The binder, a small helical protein, covers a surface of ribosome-binding factor A, from a marine metagenome, made up of helices, strands and neighbouring loops. The structures and binding effects described here are computed predictions, not measurements.

Target: MIKQSLGMIFVRNETKIPNLETNNITVTEVKMSQDLKIAKAYVLPLGGKDADTIVNILKEFSFLIRRVLSKKITMKFLPKILFAKDESFEYAEKIENLIKQINK

Starting binder: PSPAERRAARRRRQRIIGILRPFVAHMTRQIAGTSEKLARARGAGSPEYLVSATRGLIRQFERFRSRALEAIAQLRAQN

Here is the predicted structure of the unmutated complex.
Amino acid sequence: MIKQSLGMIFVRNETKIPNLETNNITVTEVKMSQDLKIAKAYVLPLGGKDADTIVNILKEFSFLIRRVLSKKITMKFLPKILFAKDESFEYAEKIENLIKQINK
Amino acid sequence: PSPAERRAARRRRQRIIGILRPFVAHMTRQIAGTSEKLARARGAGSPEYLVSATRGLIRQFERFRSRALEAIAQLRAQN
Repeated sequence: MIKQSLGMIFVRNETKIPNLETNNITVTEVKMSQDLKIAKAYVLPLGGKDADTIVNILKEFSFLIRRVLSKKITMKFLPKILFAKDESFEYAEKIENLIKQINK
Repeated sequence: PSPAERRAARRRRQRIIGILRPFVAHMTRQIAGTSEKLARARGAGSPEYLVSATRGLIRQFERFRSRALEAIAQLRAQN
């Protein structure tokens, strides 16, 4: 629900964040807190952009993103939206190193 | 090798498989999520360079998953 709505908002550039094109940012995962009050969205920029910089911009403008999201979701209890960089490539690097050591 | 050494090697291989399996699961989720983005991007008429980059990301995740699955298969063959 939230992941799907954020994904569409990003693809369509609906956030209106200054100097940021969200259509080249992938929302790879959304993790909900146990009480469902917090949604942590993991993002992966395409095209080699600095993920830390992108995450900081998204954090700074999270109020705009949440406002756009609230218009798409009819539920009255919209969670707080947190952003983090997706670390799948860093994870893969660690696994690749482990695999190389298996073959020694 | 001694029986004790064979048991230790088997436990090491099983421990490594236990590390690789969560990674395979993670890559599977990333492939699924990125495929959903690809479908959205195509439906929204996104520029071809973004569609192509998204396909490339899926292929990268698929390669990572495939190498981990091959490693698991190799370790199981030694058990």

## Design 1: Phe23Tyr and Phe61His

With Phe23Tyr and Phe61His, the binder should bind far less avidly than the starting design. Tyr23 still lies against target Tyr91, Ala92 and Ile95 but loses the backbone hydrogen bond to Tyr91, and His61 gives up target Phe89. The binder shifts, suggesting that added polarity suits at least one site poorly. Neither change is kept.

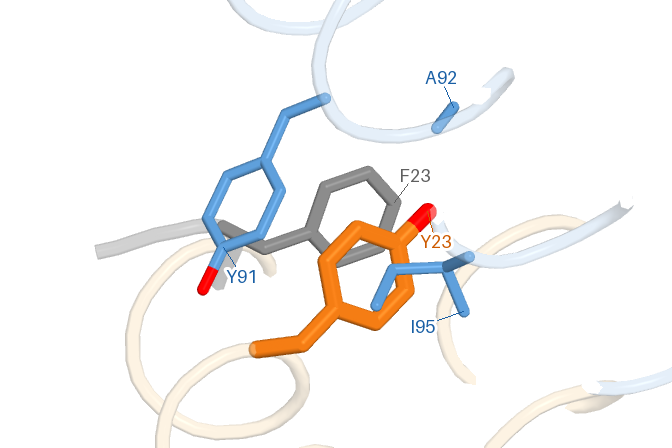
Phe23Tyr beside target Tyr91, Ala92 and Ile95, with the old side chain gray, the new one orange and target residues blue. Here and below, any dashes link polar atoms that lie close in one sampled model; only those that persist from model to model count as bonds in the text.

## Design 2: Tyr49Arg and Leu50Ile

Tyr49Arg and Leu50Ile appear, in the model, to improve binding. On the binder's second helix, Tyr49 has no lasting contact, whereas Arg49 just reaches target Glu21, an opposite charge. Ile50 rests on target Asn23 and Asn24 as leucine does. Charge attraction or a better fit could be responsible. Both changes carry forward in the best design so far.

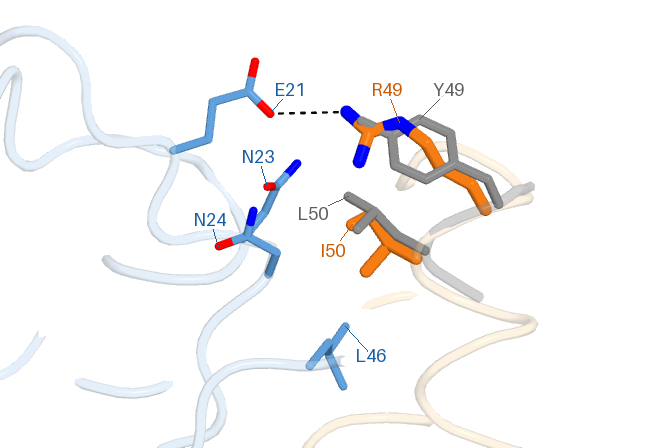
Leu50Ile and Tyr49Arg near target Glu21, Asn23, Asn24 and Leu46.

## Design 3: Arg67Tyr and Leu75Met

Were the binder to take on Arg67Tyr and Leu75Met, predicted binding would stay about level. Tyr67 trades a salt bridge to target Glu96 for packing against Glu96 and Ile99, which may compensate. Met75 takes over leucine's contact with target Ile102. Neither is kept.

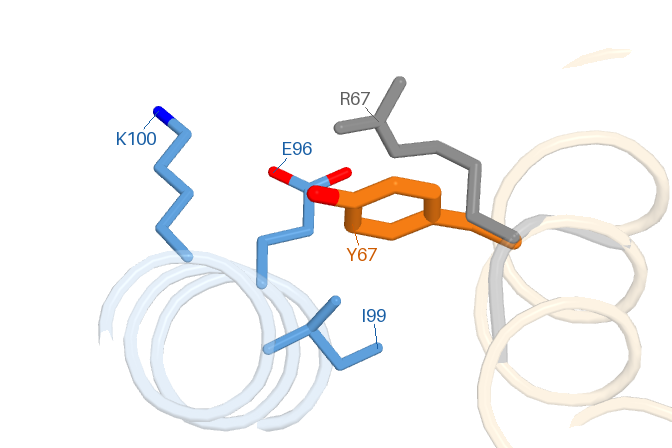
Arg67Tyr near target Glu96, Ile99 and Lys100.

## Design 4: Ile19Met and Leu75Ala

With Ile19Met and Leu75Ala, the modelled interaction is essentially undisturbed. Met19 still meets target Leu98, and even the small Ala75 reaches target Ile102, so this hydrophobic end of the interface seems tolerant of shape. The changes are set aside.

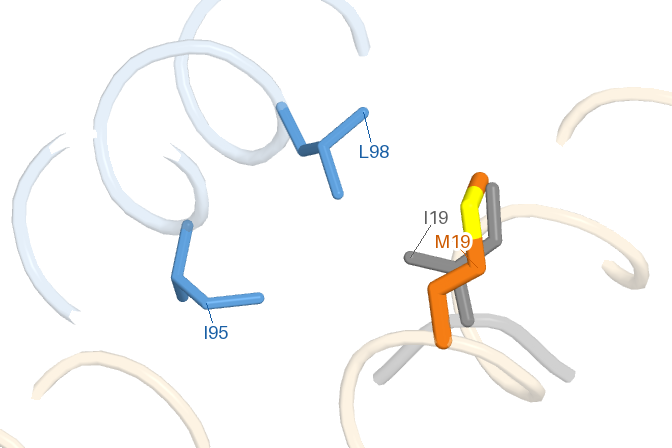
Ile19Met beside target Ile95 and Leu98.

## Design 5: Met27Phe and Gln60Ala

Met27Phe with Gln60Ala roughly matches the best design so far in predicted binding. Met27 only grazes target Ser88, while Phe27 settles against Ser88 and Ala92, and Ala60 keeps the contact with target Phe89. Binder Leu20 loses target Ile95, perhaps offsetting the added packing. Neither is kept.

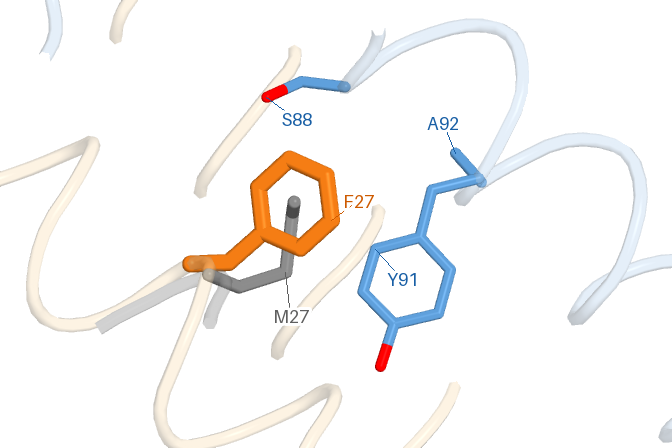
Met27Phe near target Ser88, Tyr91 and Ala92.

## Design 6: Ala44Tyr and Arg49Ala

The binder with Ala44Tyr and Arg49Ala should bind about as avidly as the best design so far. Tyr44 turns a glancing contact with target Val11 and Arg12 into packing, while Ala49 cannot reach target Glu21. The effects may cancel, or both may be small. Neither carries forward.

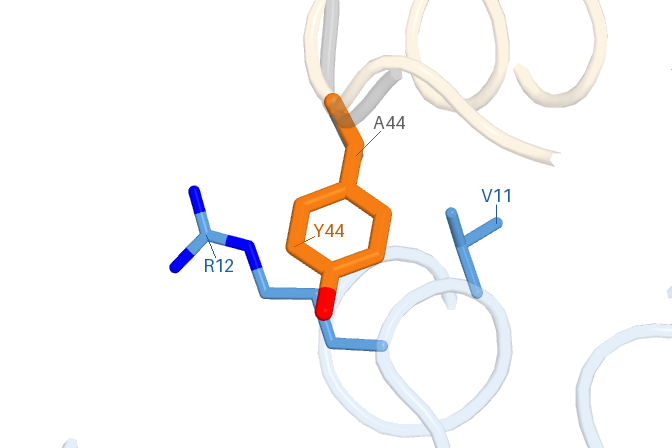
Ala44Tyr beside target Val11 and Arg12.

## Design 7: Leu20Phe and Met27Leu

Leu20Phe and Met27Leu appear to have little effect on computed binding. Leu20 rests on target Ile95, and the larger Phe20 also reaches Leu98, Ile99 and Ile102. Leu27, like methionine, skims target Ser88. The contacts do not explain why wider hydrophobic coverage earns nothing. Both are dropped.

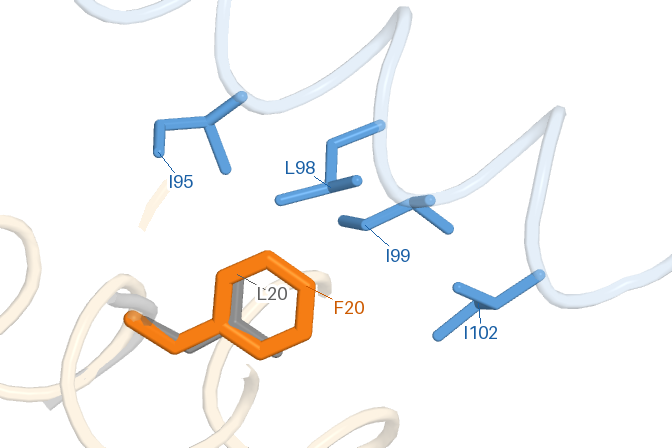
Leu20Phe among target Ile95, Leu98, Ile99 and Ile102.

## Design 8: Gly33Ala and Ala53Gly

Were the binder to take on Gly33Ala and Ala53Gly, the predicted result would be improved binding. Gly33 only brushes target Lys3, whereas the new methyl group sits on Thr28 in a target strand. Gly53 retains little of alanine's contact with target Leu46, and binder Gln30 gains packing on Thr28 and a hydrogen bond to target Ser88. Adding bulk on one helix and removing it from the other may seat the binder better. Both changes join the best design so far, in which Arg49 forms a salt bridge with target Glu21.

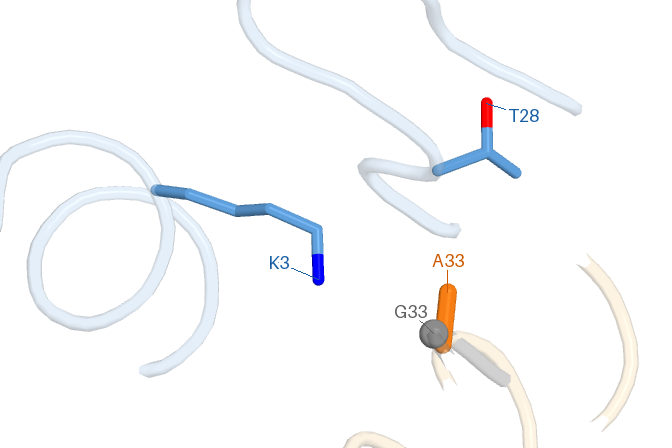
Gly33Ala near target Lys3 and Thr28.

## Design 9: His26Gln and Lys37Ser

Due to His26Gln and Lys37Ser, the modelled interaction is undermined. Gln26 stays against target Tyr91 but lacks histidine's hydrogen bond to Ser88. Lys37 lies along target Val11 and Thr26 and hydrogen-bonds to Thr26 and the Asn23 backbone, which serine seems too short to do. The Arg49 salt bridge also goes. Neither change is kept.

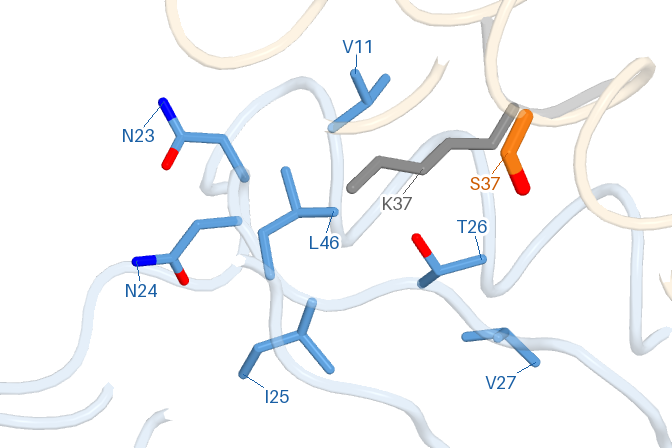
Lys37Ser near target Val11, Asn23, Thr26 and Val27.

## Design 10: Phe23Ile and His26Val

Phe23Ile with His26Val falls far below the best design so far in predicted binding. Ile23 keeps target Tyr91 and Ile95 but exchanges Ala92 for Lys94 and loses the backbone hydrogen bond. Val26 cannot hydrogen-bond to target Ser88. These branched side chains probably replace the rings poorly, and they also favor helices less. Both are dropped.

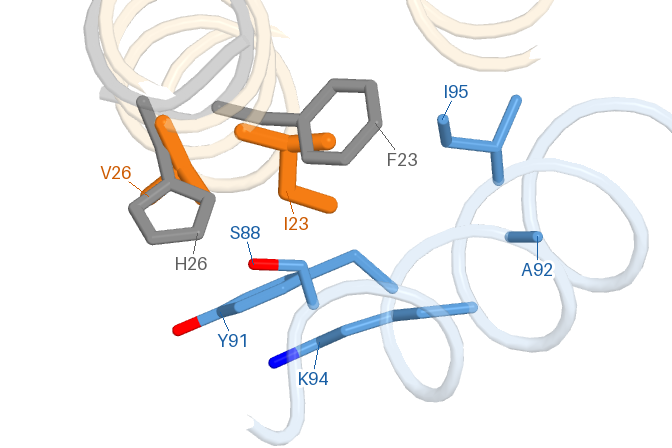
Phe23Ile and His26Val near target Ser88, Tyr91, Ala92, Lys94 and Ile95.

## Design 11: Phe23Lys and Arg67His

The binder with Phe23Lys and Arg67His should bind far less avidly than the best design so far. No reliable bound arrangement emerges, so the new contacts are unknown. Since position 67 tolerates tyrosine in design 3, the likelier cause is a charge replacing the ring against target Tyr91, Ala92 and Ile95. Neither is kept.

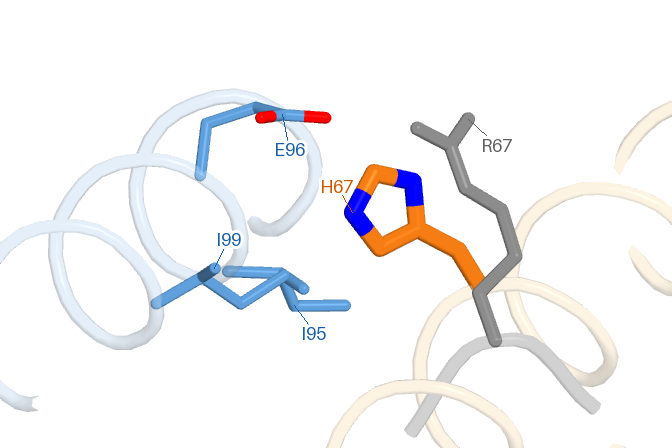
Arg67His near target Ile95, Glu96 and Ile99.

## Design 12: Ala44Tyr and Ala68Trp

Ala44Tyr and Ala68Trp appear to impair computed binding. Tyr44 again meets target Val11 and Arg12. Where Ala68 grazes target Ile99, tryptophan covers Ala92, Ile95 and Ile99 and hydrogen-bonds to Glu96. However, binder Phe23 loses Ala92 and its backbone hydrogen bond, and binder Ile19 loses target Leu98, suggesting that the large ring crowds them out. Both changes are dropped.

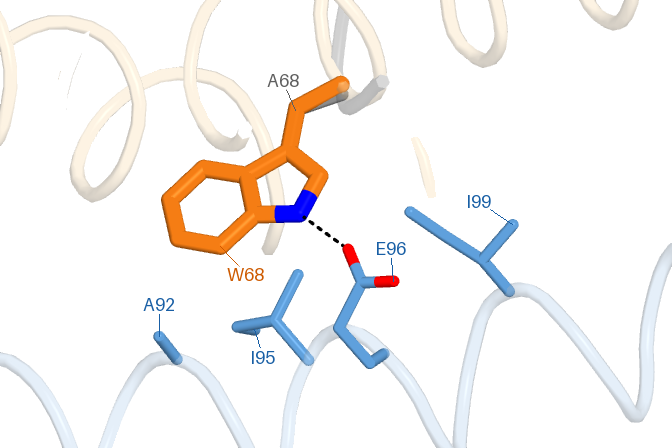
Ala68Trp beside target Ala92, Ile95, Glu96 and Ile99.

## Design 13: Ile50Val and Leu57Ser

Were the binder to take on Ile50Val and Leu57Ser, little change in binding would be expected. Val50 keeps target Asn23 but not Asn24. Ser57 abandons leucine's packing on target Leu44 and Phe89, and binder Lys37 loses its hydrogen bond to target Thr26. The contacts leave this tolerance unexplained. Neither carries forward.

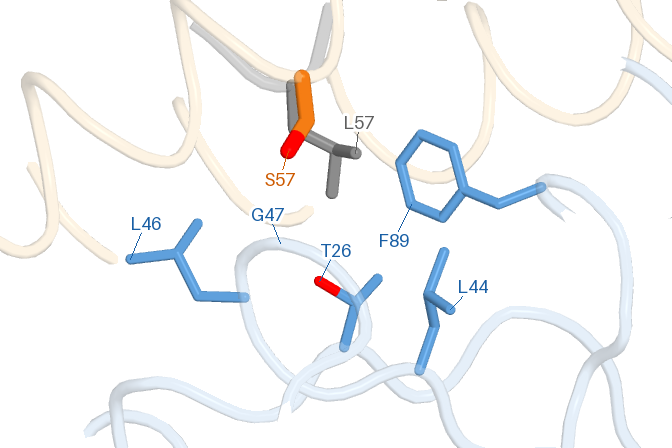
Leu57Ser near target Leu44, Leu46, Gly47 and Phe89.

## Design 14: Arg67Ile and Gln74Leu

With Arg67Ile and Gln74Leu, the predicted interaction is largely undisturbed. Ile67 only skims target Glu96 and Ile99, and Leu74 loses glutamine's faint contact with target Asn103. The salt bridge to Glu96 again looks dispensable. Neither is kept.

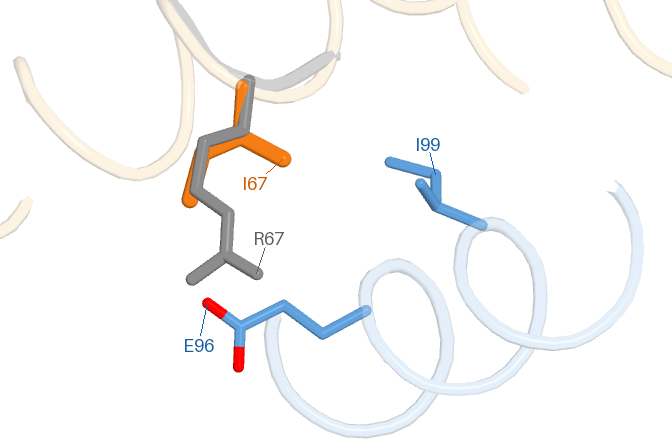
Arg67Ile near target Glu96 and Ile99.

## Design 15: Lys37Ala and Ala41Pro

Lys37Ala with Ala41Pro underperforms the best design so far in predicted binding. Ala37 loses lysine's hydrogen bonds and most of its packing, and the Arg49 salt bridge disappears again. Where Ala41 brushes target Val11, Pro41 meets Met8 and makes a backbone hydrogen bond with Arg12, but proline may strain the first helix. Both are dropped.

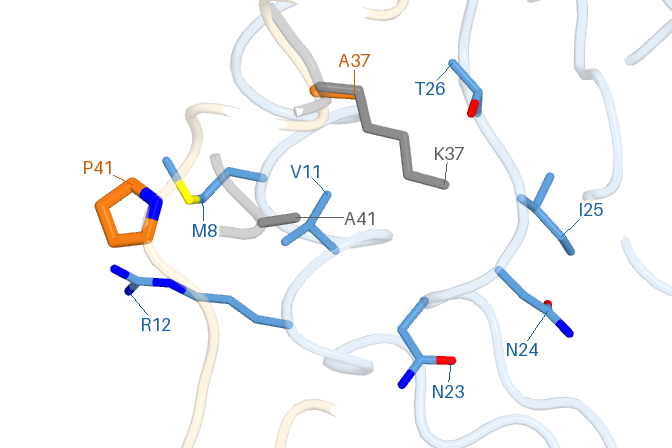
Lys37Ala and Ala41Pro near target Met8, Val11, Arg12, Asn23 and Thr26.

## Design 16: Arg49Lys and Ile50His

The binder with Arg49Lys and Ile50His should bind far less avidly than the best design so far. Lys49 keeps the charge but loses the salt bridge to target Glu21. His50 gains a hydrogen bond to target Asn23 but leaves Asn24. Valine also leaves Asn24 without evident cost, so histidine's polarity or shape, or the lost bridge, is the likelier problem. Neither is kept.

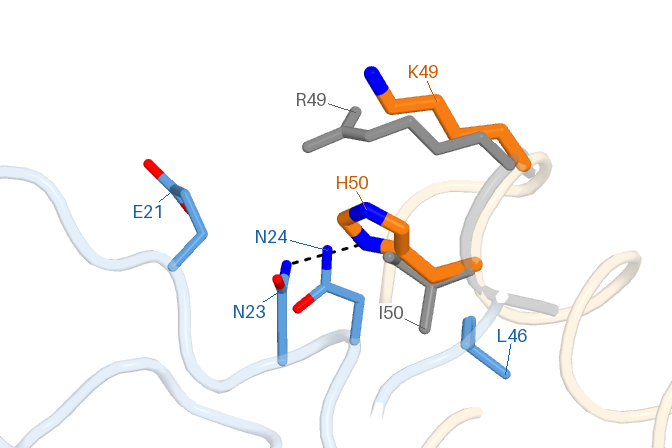
Ile50His and Arg49Lys near target Glu21, Asn23, Asn24 and Leu46.

## Design 17: Ile16Val and Arg40Met

Ile16Val and Arg40Met appear to leave computed binding about the same. Val16 still reaches target Leu98 and Ile102. Met40 lies on target Gly7 and Met8 as arginine does and adds Gln4, suggesting that this site needs no charge. Neither carries forward.

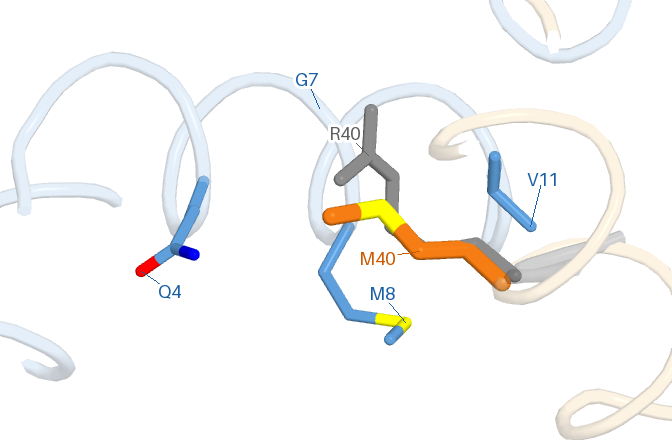
Arg40Met beside target Gln4, Gly7, Met8 and Val11.

## The resulting binder

Design 8 is the best overall, carrying Gly33Ala, Tyr49Arg, Leu50Ile and Ala53Gly. It is predicted to bind far better than the starting design, with a confidently modelled interface.

Final binder: PSPAERRAARRRRQRIIGILRPFVAHMTRQIAATSEKLARARGAGSPERIVSGTRGLIRQFERFRSRALEAIAQLRAQN

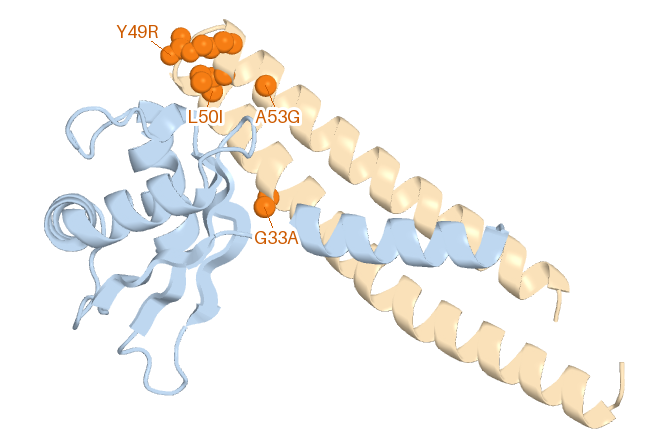
The final complex, with the target pale blue, the binder pale orange and side chains that differ from the start as orange spheres.

## What the target wants

Because changes come in pairs, preferences at single positions are inferences. The predictions favor binder Phe23 against target Tyr91, Ala92 and Ile95, with His26 hydrogen-bonding to target Ser88 and Phe61 against target Leu44 and Phe89. Near the target's strands, they favor the long, hydrogen-bonding Lys37 and the small pair Ala33 and Gly53. They also favor Arg49 facing target Glu21, together with an aliphatic side chain at 50.

Binder positions 16, 19, 20, 27, 40, 57, 60, 67 and 75 accept the alternatives tried with little predicted effect. The predictions argue against replacing Phe23 or His26, shortening Lys37, or introducing histidine at 50 or 61, tryptophan at 68 or proline at 41. Extra contacts alone bring no dependable gain, especially when they displace existing ones.